# Reshaping a minibinder for a bacterial GCN5-related N-acetyltransferase

The starting design is a 75-residue minibinder with two strands, two helices and a long tail, all modelled against a bacterial GCN5-related N-acetyltransferase.

Target sequence: MELARKFATSFEVERKAFANSFANLLSAGDAHLSVAELENKTVGYVLGFDHFTFFANGRVAWVEEIMVLEDFRRQGIGKLLMEDFEQWASLRGSKLIALATRRASSFYQALGYDESAVYFRKRL

Starting binder: SPVTTVNLTARDEDGRRVLVRLLPIDLRALYASGDEAAIRRYRALLLDLIEEAEREAASSDDDDDDEDYPFIRYQ

Predicted structure:
């Protein structure tokens, strides 16, 4: 139950909050967004950010969200979305790309990502 | 243009060739353009997609562990 469990552990989308978040993503200048279409249907997206750090001596790019609809998985769409994000991060001069995931570590390892650190969260 | 389209080829589970279109959205250029119709269009596309994904999650009763696929929407 990967999709249902992921969405069950996140905030449900609210239309007003979504419009506000989208507006802020547009104006912030540090976000990358790509959508994937298959036969005129939007089936996935990737959203991430970059920011300067001291530890990397430069920018780090962070994948915040990536999603492909269940019926459209295992067709290479996730890889295409990640490659698009990596191209953006490279053009921005980022030193590394980071993400946190509860699963799919073999997918990211096949793309050259290494397991690095434990991710913690706390609801406020 | 703040939006470009990249056409790529993928294969479905039957090995059939399918066309995948990536729409990298230059958010900075889109914001600077002031093109409210384009902004509304991409906002709607993304919102509709997310709502569909939530409907899939709400209707799914599978404990299938697909660890080989990326899914990071839990924050």
């Amino acid at each position: 139950m990967e999709l249902a469990r992921k969405f069950a552990t996140s905030f449900e989308v609210e239309r007003k909050a979504f419009a506000n978040s989208f507006a802020n993503l547009l104006s912030a200048g540090d976000a990358h967004l790509s959508v994937a279409e298959l036969e005129n249907k939007t089936v996935g997206y990737v959203l991430g950010f970059d920011h300067f750090t001291f530890f990397a001596n430069g920018r780090v790019a962070w994948v915040e969200e990536i999603m492909v609809l269940e019926d459209f998985r295992r067709q290479g769409i996730g890889k295409l979305l990640m490659e698009d994000f990596e191209q953006w991060a490279s053009l921005r001069g980022s030193k590394l790309i980071a993400l946190a995931t509860r699963r799919a570590s073999s997918f990211y390892q096949a793309l050259g990502y290494d397991e690095s650190a434990v991710y913690f969260r706390k609801r406020l | 243009s703040p939006v470009t389209t990249v056409n790529l080829t993928a294969r479905d589970e039957d090995g059939r060739r399918v066309l995948v279109r990536l729409l990298p959205i230059d958010l900075r250029a889109l914001y600077a353009s002031g093109d409210e119709a384009a902004i509304r269009r991409y906002r709607a596309l993304l919102l509709d997609l997310i709502e569909e994904a939530e409907r899939e999650a709400a209707s799914s009763d599978d404990d299938d562990d697909d660890e080989d696929y990326p899914f990071i929407r839990y924050q």

The binder's second strand pairs with the target's strand at L33, V35 and E37. Its first helix covers target L26, while its second runs past target F22, F18, Y45 and M67. The acidic tail reaches target R74 and F107, then pairs with the backbone of target I66.

All structures and binding effects here come from computation, not experiment. Each round makes replacements in the best design so far, called the template.

## Round 1: Y31T

Y31T leaves predicted binding about the same. In the first helix, the tyrosine rests against target L26 and S27. Threonine gives up that contact but hydrogen-bonds to the L26 backbone, which may compensate for the missing ring.

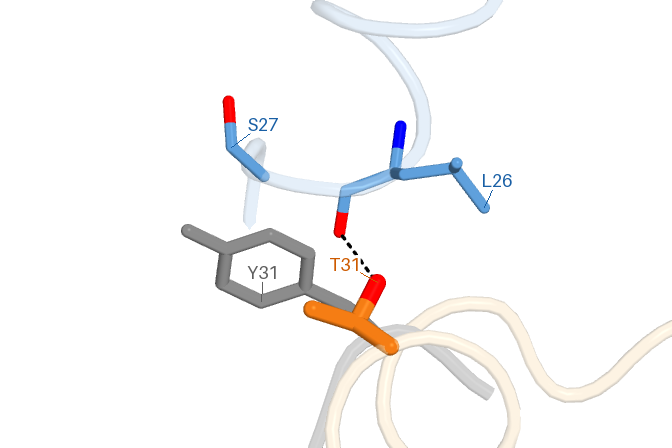
Y31T beside target L26 and S27, with the old side chain gray, the new one orange and target residues blue. These views use one predicted model apiece and draw its polar contacts as dashes; the text follows the consensus of the predictions, so the two can differ.

## Round 2: P70F and F71Q

With P70F and F71Q in the tail, the design ranks level with the template. Position 70 moves from target I66, F107 and Y108 to M67 and R73. Position 71 leaves target M67 and forms hydrogen bonds with Y108 and the backbones of I66 and A100. The tail seems to trade one arrangement for a comparable one.

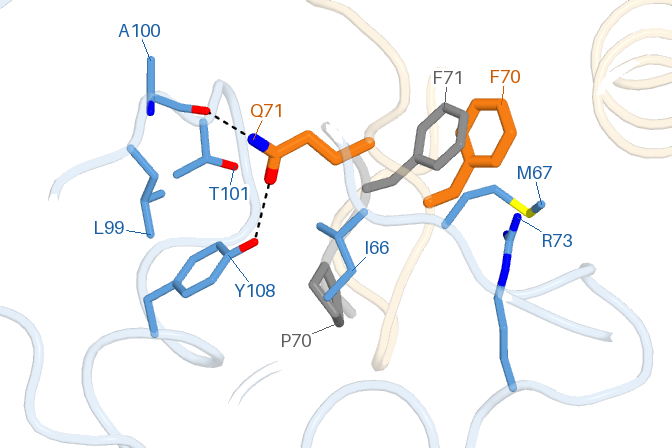
P70F and F71Q among target I66, M67, R73, A100 and Y108.

## Round 3: E52F

E52F makes little difference to predicted binding. This second-helix glutamate forms a salt bridge with target K41 and touches L69. Phenylalanine keeps only the L69 contact, and the binder shifts on the target, so the bridge appears dispensable.

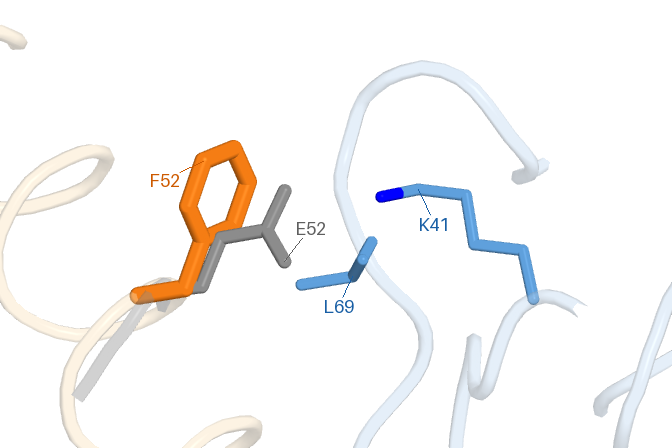
E52F near target K41 and L69.

## Round 4: L8F and L49V

The pair L8F and L49V ranks about where the template does. On the first strand, phenylalanine meets target L80 as leucine did. In the second helix, the shorter valine loses target G44 and Y45 but retains T42, V43, M67 and L69. Both sites stay hydrophobic, perhaps explaining the tolerance.

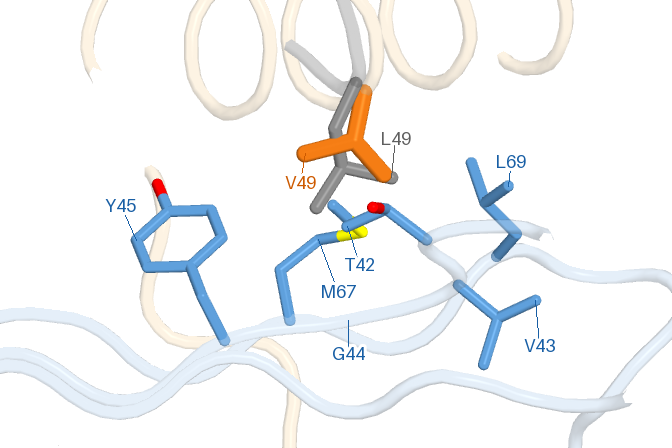
L49V with target T42, V43, G44, Y45, M67 and L69.

## Round 5: E56R and Y69Q

Predicted binding holds steady after E56R and Y69Q. Binder E56 sits near the like charges of target E70 and D71; arginine forms a salt bridge with D71 but loses contact with L69 and E70. In the tail, glutamine exchanges tyrosine's hydrogen bond to the target G78 backbone for one to the R74 backbone. The starting design remains the template.

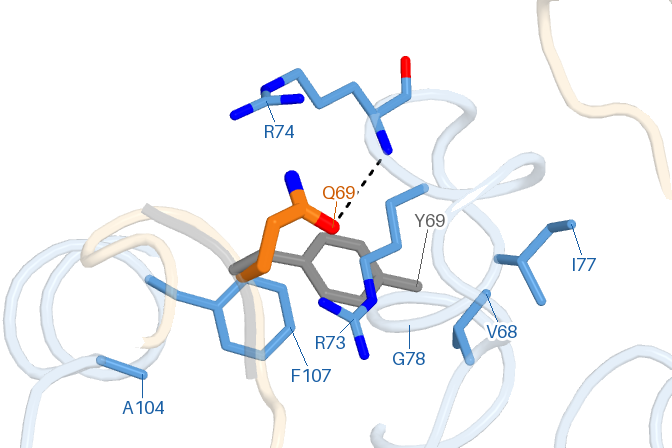
Y69Q beside target V68, R73, R74 and G78.

## Round 6: R43K and Y69E

With R43K and Y69E, the design is predicted to bind more tightly. Lysine in the second helix keeps arginine's contacts with target F18 and F22 but loses A19. The new glutamate hydrogen-bonds to the target backbone at R74, G76, I77, G78 and K79, where tyrosine bonded only to G78.

Here a target loop enters a helix, whose exposed backbone NH groups suit a negative charge. That makes E69 the likelier contributor, though neither replacement is tested alone. Both enter the template.

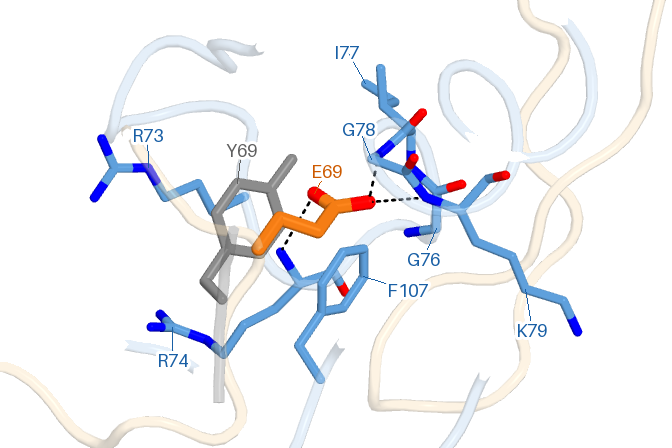
Y69E with target R73, R74, G76, I77, G78, K79 and F107.

## Round 7: I50M

I50M ranks alongside the new template and is not kept. Isoleucine and methionine both reach from the second helix to target F18 and Y45, so the more flexible chain seems to offer those rings nothing extra.

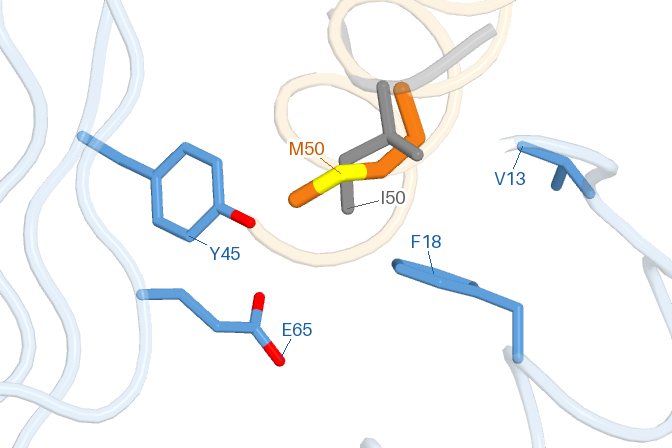
I50M near target V13, F18, Y45 and E65.

## Round 8: Y31V

After Y31V, predicted binding is weaker. Valine still touches target L26 but loses S27, and binder L30 and I39 also let go of L26. Threonine, similar in shape, was tolerated; valine may fare worse because it has neither threonine's hydrogen bond nor tyrosine's reach. The template keeps Y31.

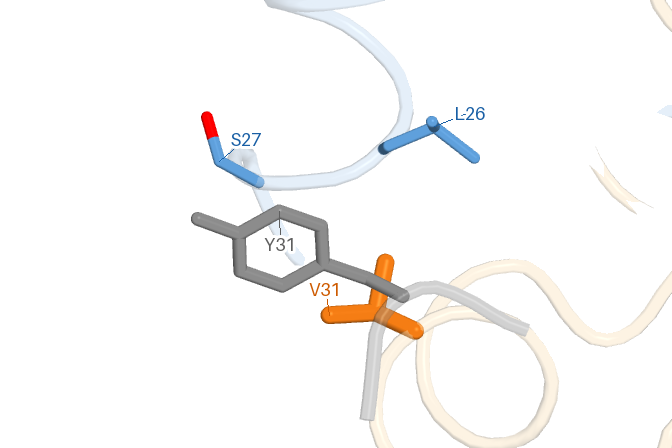
Y31V next to target L26 and S27.

## Round 9: P24K

P24K ranks higher than the template. The second-strand proline only grazes target L33, S34 and D84, whereas lysine forms a salt bridge with D84. The charge pair is a plausible cause, and removing a proline may also suit the strand. K24 is carried forward.

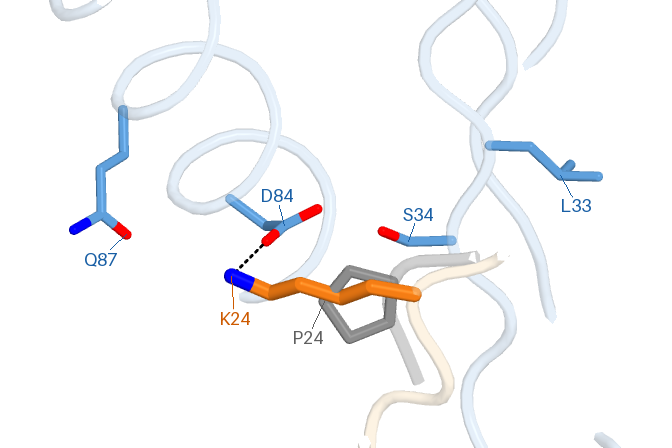
P24K among target L33, S34, D84 and Q87.

## Round 10: Q75M

Q75M has no clear effect on predicted binding. The binder's terminal glutamine hydrogen-bonds to the backbone of target E64 and touches Y119, while methionine merely brushes target E65. Those contacts at the tail's tip seem to matter little.

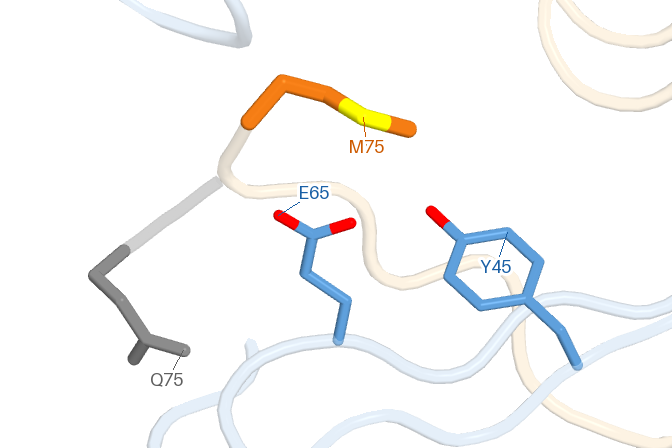
Q75M near target Y45 and E65, with the old binder laid onto the new pose.

## Round 11: R73P

The ranking is essentially unchanged by R73P. In this template, the tail arginine has only glancing contact with target F11, V13, Y45 and E65, and proline is similarly loose against target I66. There may be little here to lose.

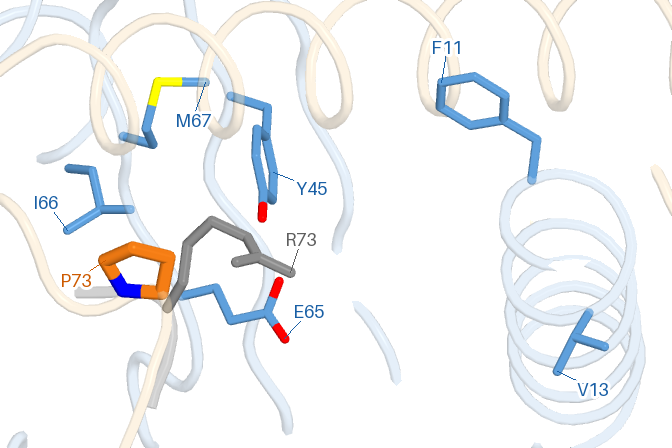
R73P with target F11, V13, Y45, E65 and I66.

## Round 12: Y31R

Predicted binding is stronger with Y31R. Tyrosine in this template lies against target F22, A23 and L26. Arginine lies along L26 and S27 and hydrogen-bonds to the S27 backbone, while binder L27 and R28 gain contact with target G29.

The end of a helix exposes backbone carbonyls to hydrogen-bond donors. Arginine may benefit from combining a reach like tyrosine's with a backbone bond like threonine's, both of which valine lacks. R31 joins the template.

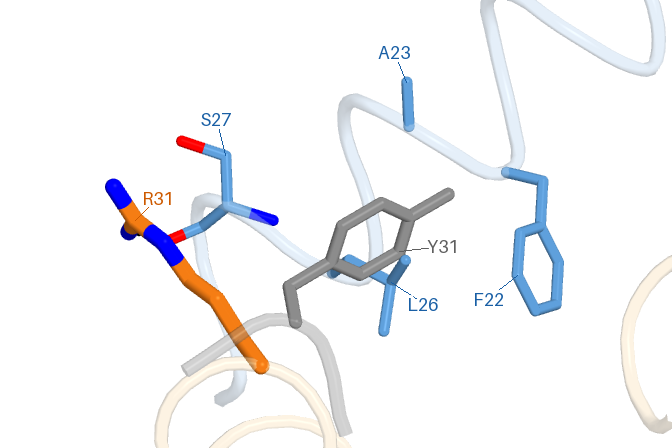
Y31R beside target F22, A23, L26 and S27.

## Round 13: D64E

D64E is predicted to bind about as tightly as the template. Both tail residues only skim target R103, so lengthening the acidic side chain produces no firm salt bridge.

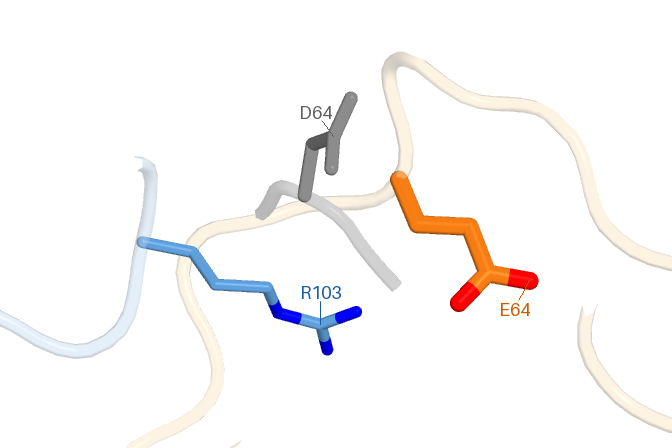
D64E near target R103, with the old binder laid onto the new pose.

## Round 14: L49M and Y74R

Together, L49M and Y74R leave the ranking much as it was. Methionine covers the same target patch as leucine: T42 through Y45, M67 and L69. Binder position 74 stays peripheral, moving from a faint contact with target R121 to one with E65.

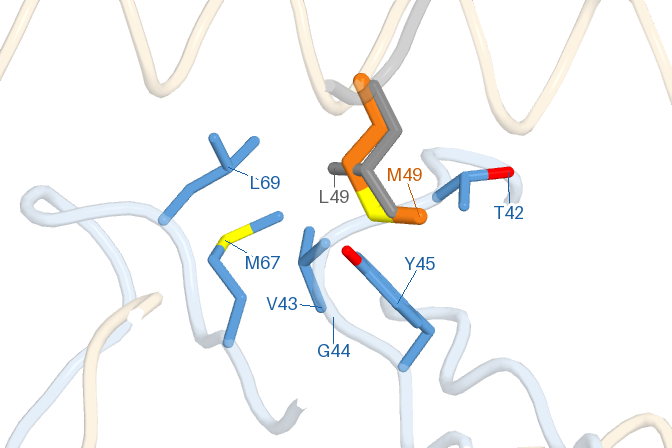
L49M against target T42, V43, G44, Y45, M67 and L69.

## Round 15: P70L

With P70L, predicted binding is similar. The tail proline nestles against target F107 and Y108, while leucine meets F107 and I66. This looks like an even exchange of hydrophobic contacts.

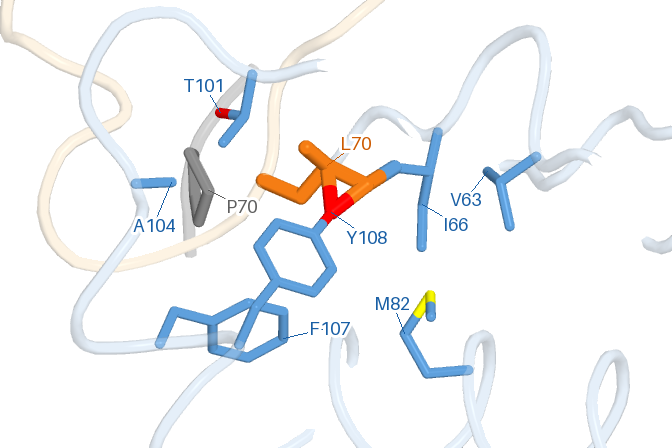
P70L among target residues including I66, F107 and Y108.

## Round 16: I50M

I50M, now made in a template carrying K24 and R31, again ranks about the same. Either side chain contacts target F18 and Y45. As before, binder L46 picks up target V35 without evident benefit.

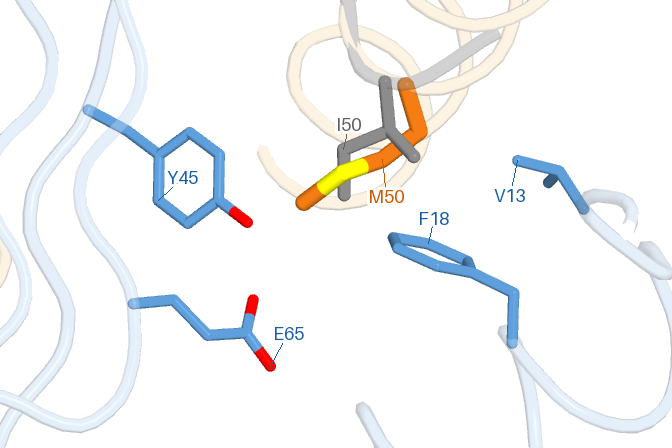
I50M with target V13, F18, Y45 and E65.

## Round 17: L30G

The L30G design is predicted to bind more weakly. Leucine leans on target L26, while glycine makes no lasting contact. Binder I25 also loses its backbone pairing with target L33, and binder L27 loses target G29 and L33. Glycine removes hydrophobic surface and tends to destabilize helices, which could loosen this whole corner. L30 stays.

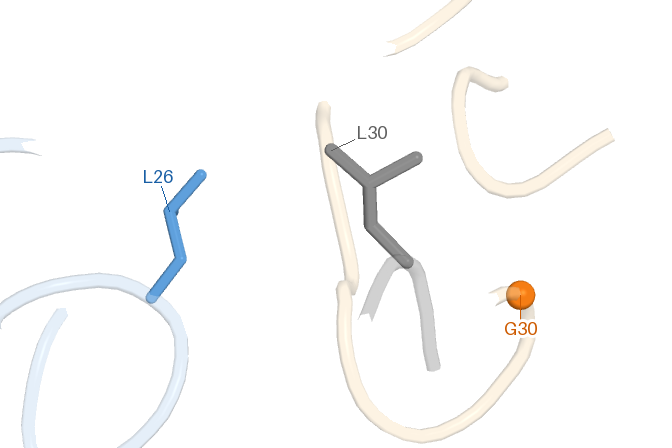
L30G beside target L26.

## Round 18: L47F

L47F brings no appreciable change in predicted binding. From the second helix, phenylalanine extends leucine's contact with target F18 to F11 and R15. Losses elsewhere, including the backbone bond between binder E13 and target R74, may offset the wider coverage.

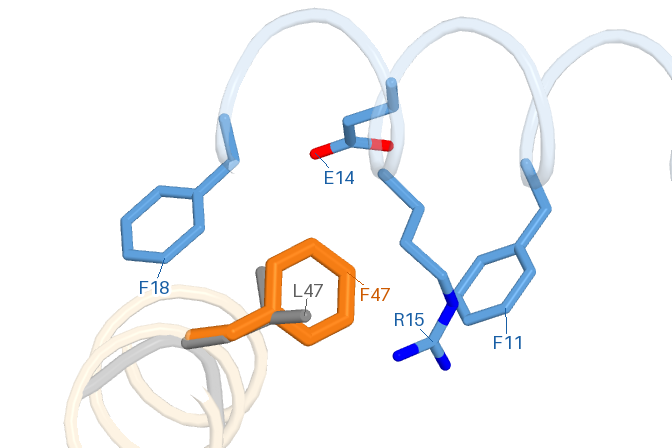
L47F near target F11, E14, R15 and F18.

## Round 19: D65Q

D65Q ranks on a par with the template. The tail aspartate forms a salt bridge with target R103, and glutamine finds no steady partner. A bridge from a presumably flexible loop may be worth little.

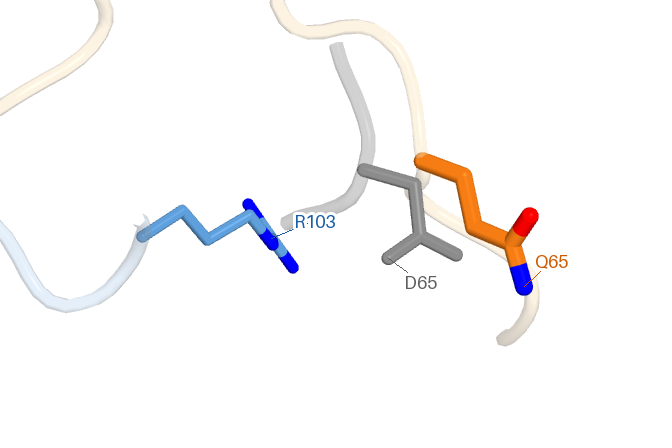
D65Q near target R103.

## The resulting design

The best design carries P24K, Y31R, R43K and Y69E. It ranks far higher than the start, and its interface is predicted with confidence.

Final binder: SPVTTVNLTARDEDGRRVLVRLLKIDLRALRASGDEAAIRRYKALLLDLIEEAEREAASSDDDDDDEDEPFIRYQ

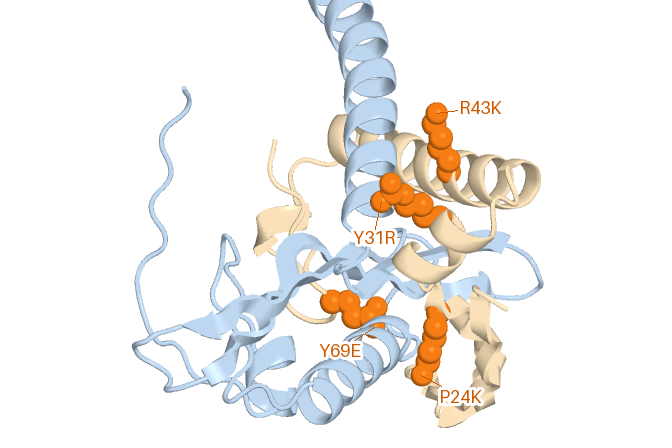
The whole final complex, with the target pale blue, the binder pale orange and side chains that differ from the start as orange spheres.

## What this target wants from a binder

The predictions favor a framework of backbone pairing and hydrophobic contact. Binder R21, L23 and I25 pair with the target's L33–E37 strand, and binder I72 pairs with target I66. Binder L46, L47, L49 and I50 cover the surface around target F18, F22, Y45 and M67. The hydrophobic alternatives tried at 47, 49 and 50 are tolerated but bring no gain.

The predicted gains come with well-placed charged side chains: lysine at binder position 24 facing target D84, and arginine at 31 reaching the backbone of target S27. Glutamate at 69, cradled by the target backbone around G78, also appears favored, although its gain comes jointly with lysine at 43. Charge pairing is not always rewarded, since the salt bridges from binder positions 52 and 65 can go at little predicted cost.

What the predictions disfavor is thinning the first helix's cover over target L26. They favor keeping a hydrophobic side chain such as leucine at binder position 30, and avoiding glycine there or a short, nonpolar valine at 31.